Designing a minibinder against Cmr5

The target is the CRISPR type III-B/RAMP module-associated protein Cmr5, from Thermoproteaceae.

Target sequence: MTSWLERALACVEQIEKVCDRDARSAFRARARQIPSDIYYVGTAYALAVLAARSSERDIFGYRDVKEGISAICSSKLSKEDRGYALYGLCLVDALRALGVKADTLGDALREAERLGDLIDAELAEYVDWLKKLAEAKFERGE

Starting binder sequence: RNRTLRTPEGRERLREFFRERADELMRDPNSGFTEEDLRVYEEFERNFDTLTFEELRAYWRRLFGLRN

The two are predicted to dock like this:
Amino acid sequence: MTSWLERALACVEQIEKVCDRDARSAFRARARQIPSDIYYVGTAYALAVLAARSSERDIFGYRDVKEGISAICSSKLSKEDRGYALYGLCLVDALRALGVKADTLGDALREAERLGDLIDAELAEYVDWLKKLAEAKFERGE
Amino acid sequence: RNRTLRTPEGRERLREFFRERADELMRDPNSGFTEEDLRVYEEFERNFDTLTFEELRAYWRRLFGLRN
């Protein structure tokens, strides 16, 4: 079992290690944005937003979060779309750690709707750590 | 805002989630699901209709959440 802090560190430190400045800044922007989307609307909405600006493959296609981060940051996605993909990948990693079925976007959306505000509450600490770590380590983009 | 736990239907969907996840863990020999975990799950089922939101979160963390 891995604490929320350790899981957030694994995500953010890998991004720091293998992604360029623009991708790191794009991730930081999402880490500041998505927690509010979860709190005010819900996790299902946040997943839909992330997938719409990236892809189901980028977010759900990797079981090893470090492998997925490396693939996204070496891809041809725009810097903004990389930010959405990176955040989505790390969020889905947390969903899987909570026992949520997240093999496809449809599975994750159905599960998040079923769990309602319970899943939003469980993710709150993780997404807060992602925000704090991204703010501490990464710069705002120009 | 989804207030699933405030309706009977929402509570039943959550009960089904717990049952499905527990069944998956019991069937997987590599999951690390123990006899003590099963006793905790049975306690959850017994008390489900009276559990508060925070008690439900505590059971989720104990049974399915991040474990060291």

Every structure and outcome described here is a computed prediction, and none has been measured.

Round 1. The mutation Phe17→Asp, in the binder's first helix, replaces a ring that rests against the target's Arg114 and Leu115. In this model, it appears to leave the binder worse at binding, and the starting design remains the current lead. The variant cannot be placed reliably on the target. A short, charged side chain is probably a poor cover for leucine and the hydrocarbon stem of arginine.

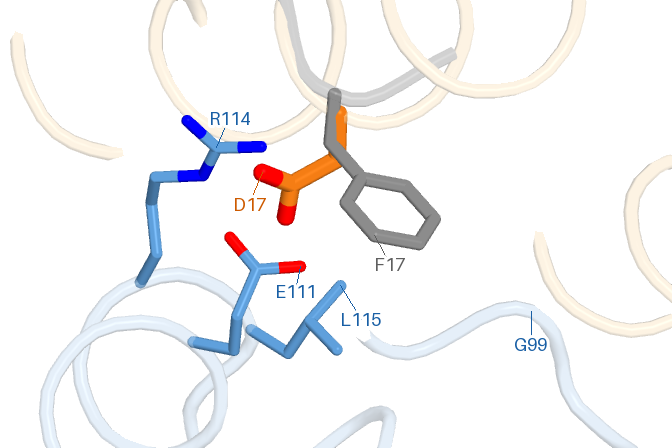
Phe17→Asp, overlaid on the earlier design's pose, with the old side chain gray, the new one orange, and target residues Gly99, Glu111, Arg114 and Leu115 blue. Throughout, dashed lines are the polar contacts of just the one model drawn; the description keeps to bonds found in a majority of the models.

Round 2. Phe17→Trp replaces the same binder ring beside the target's Arg114 and Leu115. The likely effect is that predicted binding gets stronger, and the variant becomes the current lead. The indole keeps both contacts, reaches target Val100 and Glu111, and donates a hydrogen bond to the latter. Its broader surface and ring NH plausibly explain the gain. Elsewhere, binder Arg61 settles against target Glu122, while binder Arg13 leaves target Arg114.

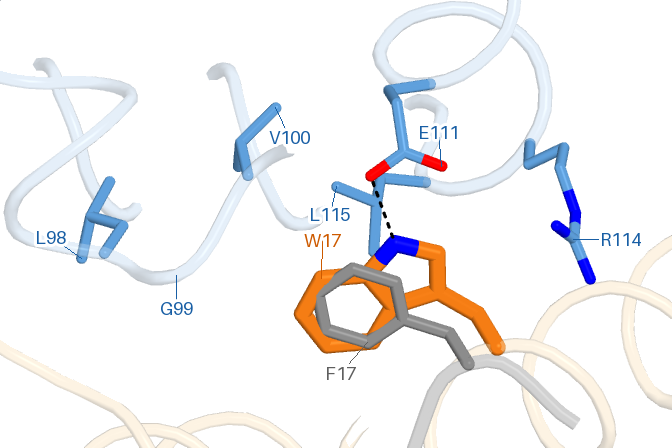
Phe17→Trp among target residues Val100, Glu111, Arg114 and Leu115.

Round 3. Leu14→Val shortens a first-helix side chain that touches the target's Leu118. It leaves the design a stronger binder in the prediction and joins Trp17 in the current lead. Valine touches the same leucine, so the contacts do not explain the improvement.

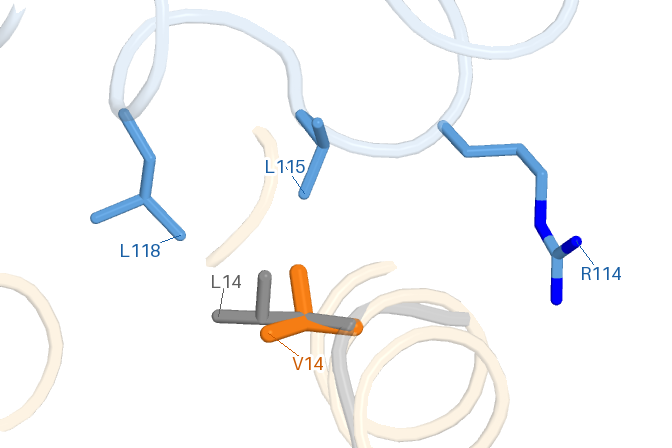
Leu14→Val beside target residues Arg114, Leu115 and Leu118.

Round 4. Val40→Thr adds a hydroxyl at a second-helix position with no lasting target contact. This mutation in the binder leaves computed binding about as it is, and the current lead stands. Threonine also stays clear of the target, which probably accounts for the indifference, although binder Arg1 and Thr4 gain hydrogen bonds to the target backbone at Tyr39 and Leu115, respectively.

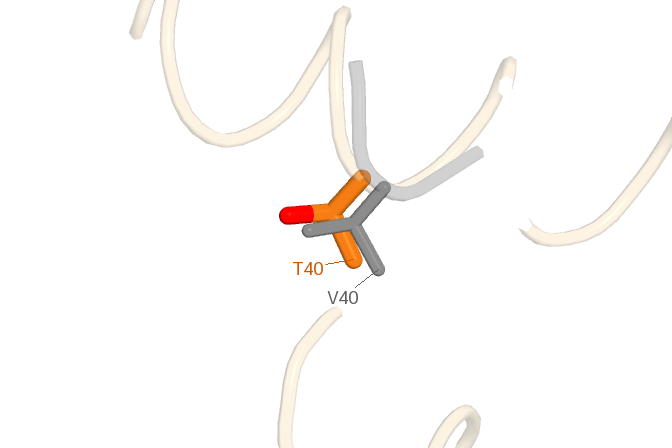
Val40→Thr, with no target residue near enough to be drawn.

Round 5. Arg57→Phe and Trp60→Gln, in the third helix, come with Arg67→Leu in the tail. Arg57 lies against target Ala121 and Glu122, hydrogen-bonding to the backbone of the first and forming a salt bridge with the second. Trp60 touches target Leu98, Leu115, Leu118, Ile119 and Glu122 and bonds to the Leu98 backbone, while Arg67 has no regular partner. With these changes, predicted affinity falls sharply, and none is kept. No dependable bound arrangement emerges. Putting polar glutamine on a hydrophobic patch is a plausible cause, but the three effects cannot be separated.

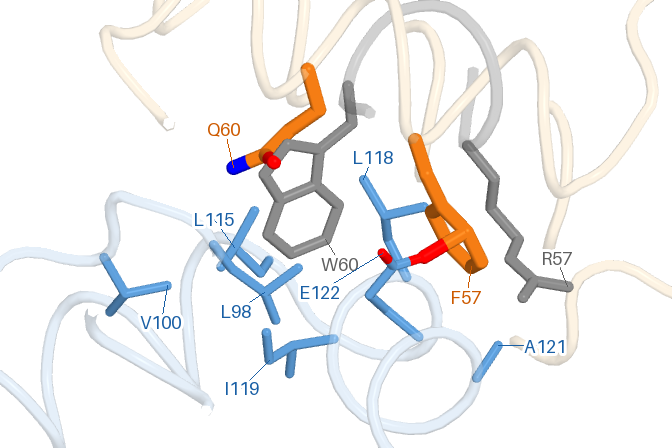
Trp60→Gln and Arg57→Phe near target residues Leu98, Leu115, Leu118, Ala121 and Glu122.

Round 6. Asn2→Thr and Arg3→Asn, in the binder's opening loop, come with Trp60→Phe. Asn2 touches target Gly116 and hydrogen-bonds to the backbone of Glu113 and Asp117, Arg3 grazes that aspartate, and Trp60 covers the target patch around Leu98 and Leu118. In this model, the combination appears to leave the binder far better at binding, and all three mutations enter the current lead. Thr2 and Asn3 only brush target Asp117. Phe60 retains target Leu98, Leu118 and Glu122 but gives up the other contacts, including the hydrogen bond. Binder Phe18 and Leu56 now reach target Leu118 as Val14 eases away, and binder Thr4 bonds to target Asp117. The binder may be seating itself differently, though this round alone credits no single mutation.

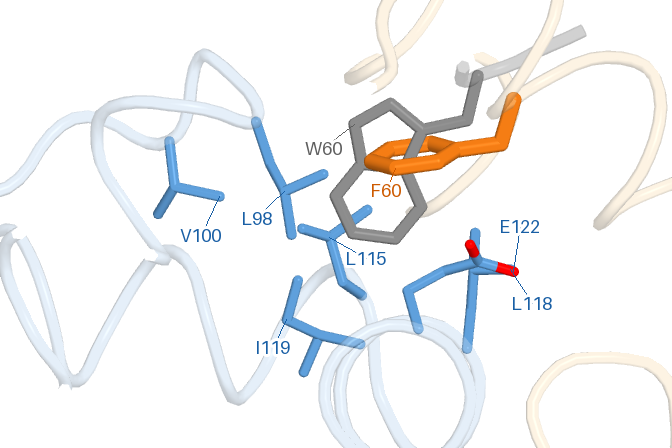
Trp60→Phe among target residues Leu98, Leu115, Leu118, Ile119 and Glu122.

Round 7. Phe60→Trp changes only the ring that meets target Leu98, Leu118 and Glu122, leaving the new loop residues in place. The expected effect is that binding gets much weaker, so the current lead keeps Phe60. Tryptophan recovers its wider contacts and its bond to the target's Leu98 backbone, but binder Phe18 loses target Leu118. This reversal isolates position 60 as important to the preceding gain. The bulkier ring may make its own contacts at the expense of the fit around it.

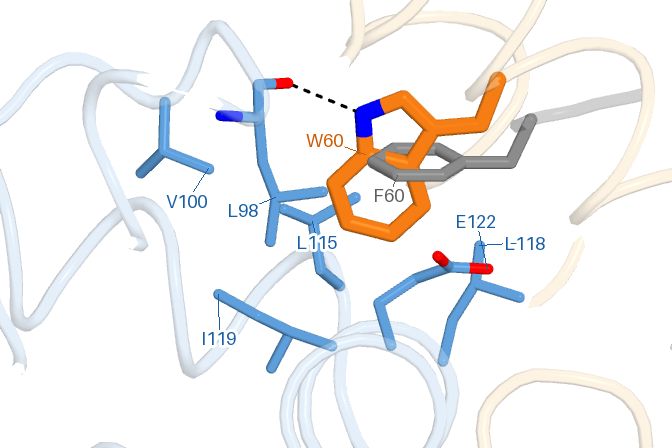
Phe60→Trp with target residues Leu98, Leu115, Leu118, Ile119 and Glu122.

Round 8. Leu38→Arg puts a charge on the second helix, where leucine has no persistent contact with the target. It leaves the design an about equally good binder by prediction and is not carried forward. Arginine finds no partner either, suggesting that this position lies outside the recognition surface.

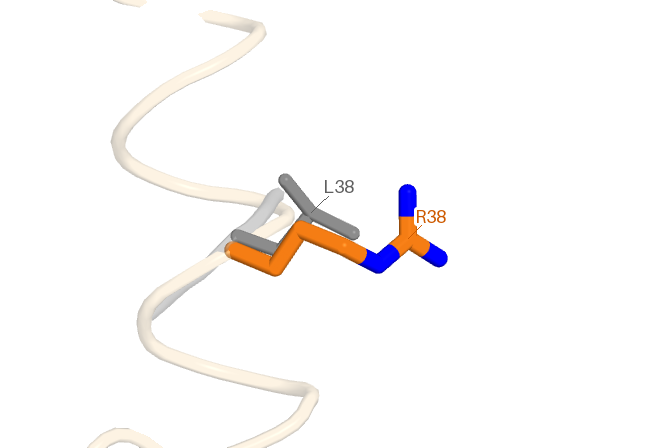
Leu38→Arg, with no target residue within drawing distance.

Round 9. Arg6→Glu in the opening loop and Arg62→Glu in the third helix accompany Phe60→Trp. Neither arginine holds on to the target, whereas Phe60 meets its Leu98, Leu118 and Glu122. Together the mutations greatly weaken modelled binding, and the current lead is unchanged. The glutamates make no lasting target contact, Trp60 bonds to the target's Leu98 backbone, and binder Phe18 again parts from target Leu118. Since tryptophan alone produces a large loss, the charge reversals need not be responsible.

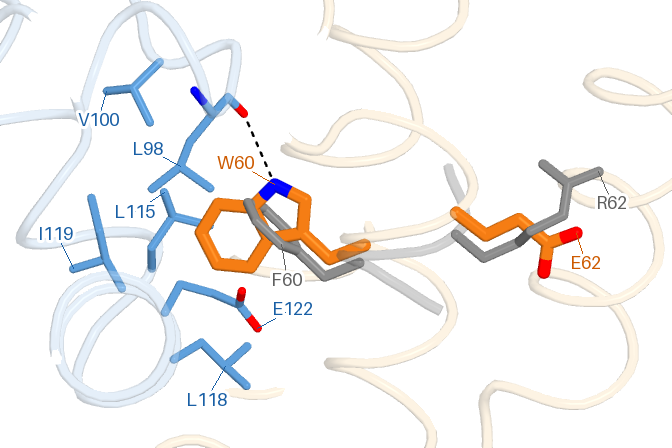
Phe60→Trp and Arg62→Glu, shown with target residues Leu98, Leu115, Leu118, Ile119 and Glu122.

Round 10. Phe64→Tyr modifies a third-helix ring that skims the target's Ala97 and Leu98. With this mutation, the binder's predicted affinity falls, and Phe64 stays. Tyrosine sits more fully against Leu98, and binder Phe60 gains target Ile119, but binder Leu56 loses target Leu118. The hydroxyl may be awkward to accommodate beside nonpolar residues, or may nudge the helix out of position.

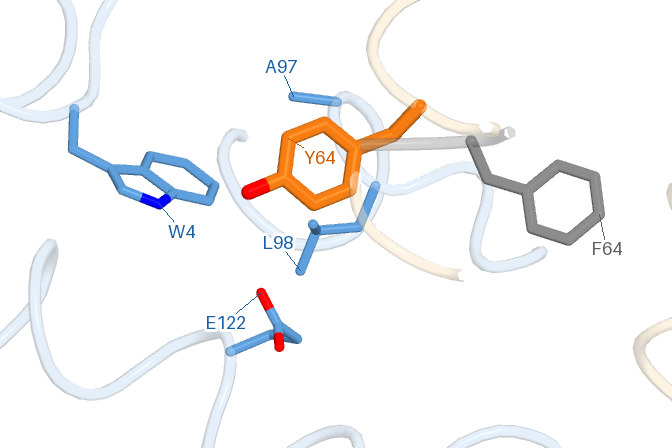
Phe64→Tyr near target residues Trp4, Ala97, Leu98 and Glu122.

Round 11. Trp17→Val replaces the indole that spans target Val100, Arg114 and Leu115 and hydrogen-bonds to Glu111. In this model, it appears to leave the binder worse at binding, and Trp17 is retained. Valine keeps Arg114 and Leu115 but loses Val100 and the hydrogen bond, while binder Glu20 comes close to the like charge of target Glu111. Reduced coverage and some repulsion are reasonable explanations.

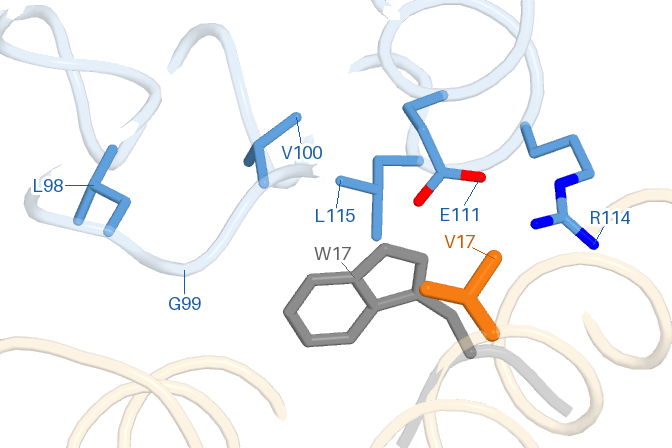
Trp17→Val beside target residues Val100, Glu111, Arg114 and Leu115.

Round 12. Arg1→Gln neutralizes the binder's first side chain, which has only a glancing contact with target Val41. The likely effect is that computed binding gets neither stronger nor weaker, and the current lead stands. Glutamine brushes target Tyr39, Tyr40, Val41, Asp117 and Asp120, and binder Trp17 adds contact with target Glu111. Such light touches at a chain end probably contribute little.

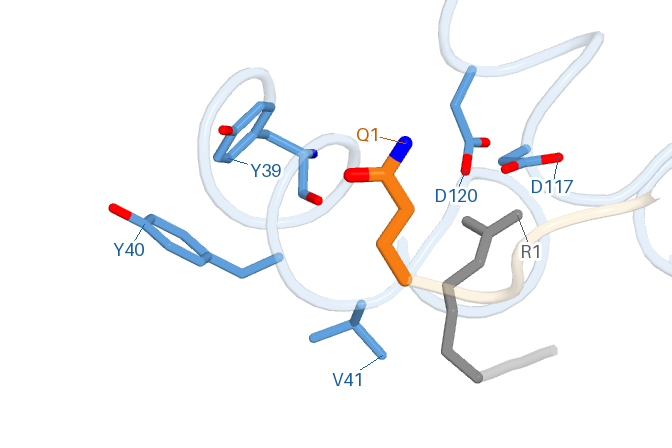
Arg1→Gln, with the old binder overlaid on the new pose, near target residues Tyr39, Tyr40, Val41, Asp117 and Asp120.

Round 13. Arg13→Gln alters a first-helix residue that, in the current lead, lies along the target's Arg114. It leaves a binder predicted to be about as good, and is not adopted. Glutamine preserves the contact and adds a hydrogen bond to Arg114. Trading a like charge for a bonding partner looks favorable, but exposed polar groups can bond to water instead, which may cancel the benefit.

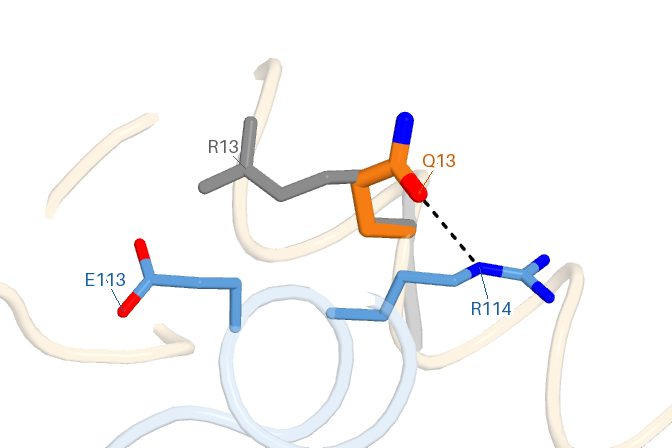
Arg13→Gln beside target residues Glu113 and Arg114.

Round 14. Val14→Trp enlarges a first-helix side chain that only just reaches target Arg114, Leu115 and Leu118. This mutation greatly weakens predicted binding, and Val14 remains. The indole presses against Leu115 and Leu118, but binder Trp17 loses target Val100 and binder Phe18 loses target Leu118. A large residue here seems to crowd its neighbors, which would also fit valine's advantage over leucine.

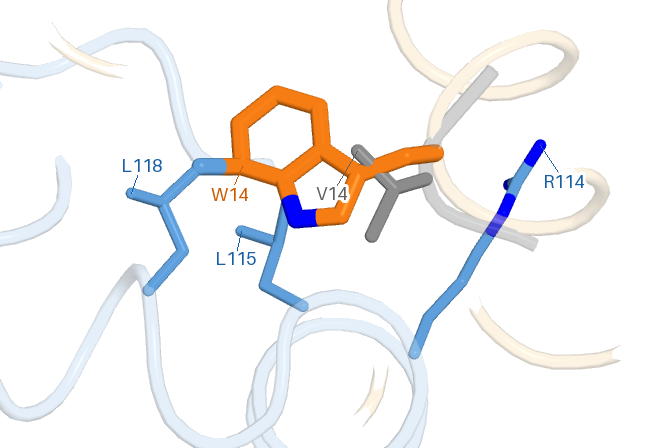
Val14→Trp beside target residues Arg114, Leu115 and Leu118.

Round 15. Arg57→Tyr replaces a third-helix residue that touches target Leu118 and Ala121, bonds to the Ala121 backbone and pairs with the charge of Glu122. So modified, the binder holds about steady in computed affinity, and the current lead keeps arginine. Tyrosine engages the same residues, with a hydrogen bond in place of the salt bridge. Binder Val14 gains target Leu118, while binder Thr4 loses hydrogen bonds to target Asp117 and binder Phe53 leaves target Ala121. The gains and losses may roughly balance.

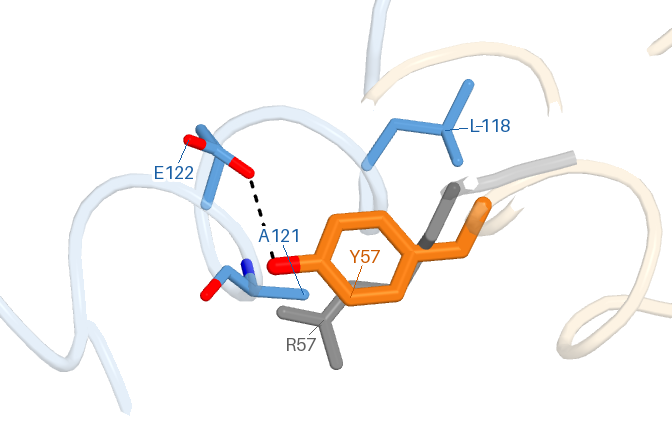
Arg57→Tyr with target residues Leu118, Ala121 and Glu122.

Round 16. Arg21→Lys conserves the charge of a first-helix residue resting on the target's loop at Gly99. In this model, it appears to leave the binder no better or worse at binding, and it is not kept. Lysine hydrogen-bonds to the Gly99 backbone, and binder Trp17 trades contact with target Val100 for contact with Glu111. Either long, basic side chain apparently serves here.

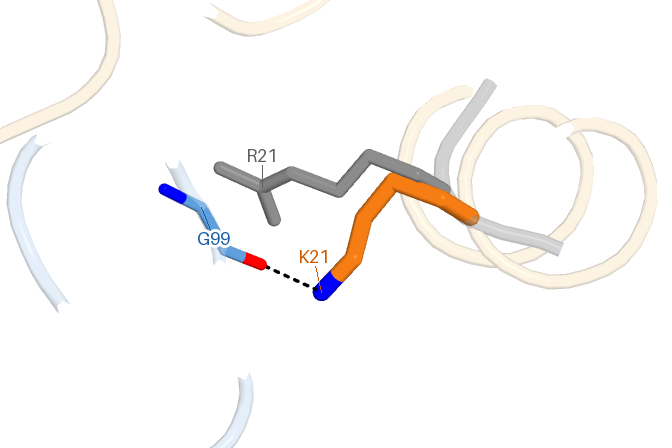
Arg21→Lys beside target residue Gly99.

Round 17. Phe60→Gly removes the third-helix side chain that meets target Leu98, Leu118 and Glu122. The expected effect is that binding gets far weaker, and the current lead is retained. The variant has no trustworthy placement from which to read contacts. Glycine presumably leaves the hydrophobic patch uncovered and may also loosen the helix, so the advantage of phenylalanine over tryptophan does not mean that smaller is always better.

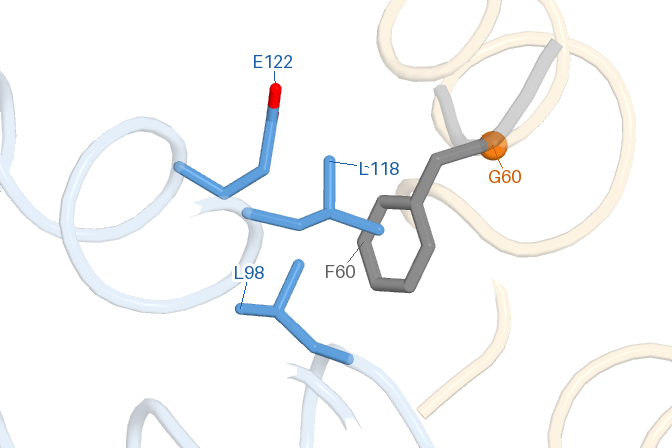
Phe60→Gly, overlaid on the earlier design's pose, with target residues Leu98, Leu118 and Glu122.

Round 18. Arg57→Ser shortens the side chain that lies across target Leu118 and Ala121 and forms a salt bridge with Glu122. It leaves the design an about equally good binder in the model, and the current lead stands. Serine offers only a hydrogen bond to Glu122, and binder Arg61 no longer nestles against that residue. With both serine and tyrosine tolerated, the salt bridge from position 57 looks dispensable.

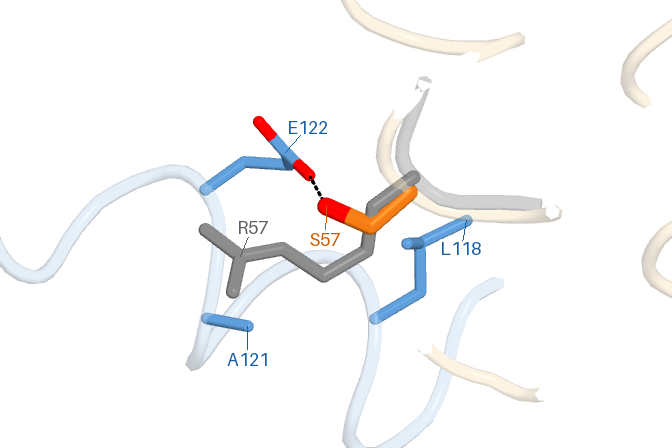
Arg57→Ser with target residues Leu118, Ala121 and Glu122.

Round 19. Asn68→Tyr changes the binder's last residue, which grazes the target's Met1. The mutation leaves predicted binding essentially as it is and is not carried forward. Tyrosine leans on target Ser3, but a contact made by a presumably mobile tail is probably worth little.

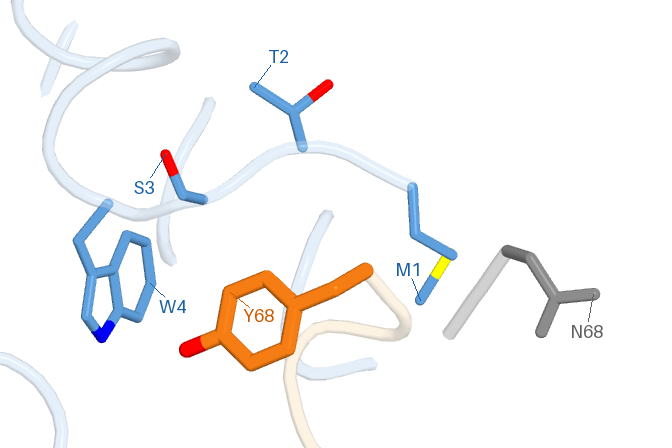
Asn68→Tyr, with the old binder overlaid on the new pose, near target residues Met1, Thr2, Ser3 and Trp4.

The best design overall is the one from round 6, which carries Asn2→Thr, Arg3→Asn, Leu14→Val, Phe17→Trp and Trp60→Phe. It is predicted to bind far better than the starting design, and its interface is modelled with confidence.

Final binder sequence: RTNTLRTPEGRERVREWFRERADELMRDPNSGFTEEDLRVYEEFERNFDTLTFEELRAYFRRLFGLRN

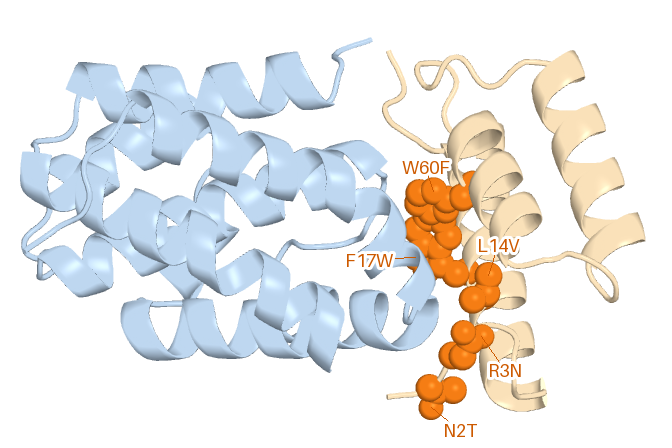
The whole final complex, with the target pale blue, the binder pale orange, and side chains that differ from the start as orange spheres.

The predictions favor a binder that covers the target's Leu98, Leu115 and Leu118 with carefully sized hydrophobic side chains from its first and third helices. Binder position 17 does best with tryptophan, which reaches target Val100 and hydrogen-bonds to Glu111. Position 60 does best with phenylalanine, position 14 with a compact valine, and position 64 with phenylalanine rather than tyrosine. Binder Phe18, Phe53 and Leu56 gather around target Leu118, although their roles are inferred from contacts alone.

Polar contacts surround this center: binder Thr4 with target Asp117, binder Glu20 with target Arg114, and binder Arg57 and Arg61 with target Glu122. Of these, only position 57 is varied, and it accepts quite different side chains. The single mutations tried at positions 13 and 21, at the two terminal residues and on the second helix make little predicted difference.

The predictions argue against aspartate or valine at position 17, against removing the ring at 60, and against tryptophan at 14 or 60. Those tryptophans gain contacts of their own while binder Phe18 loses target Leu118, so a side chain on this surface is best judged by how well the whole interface fits around it.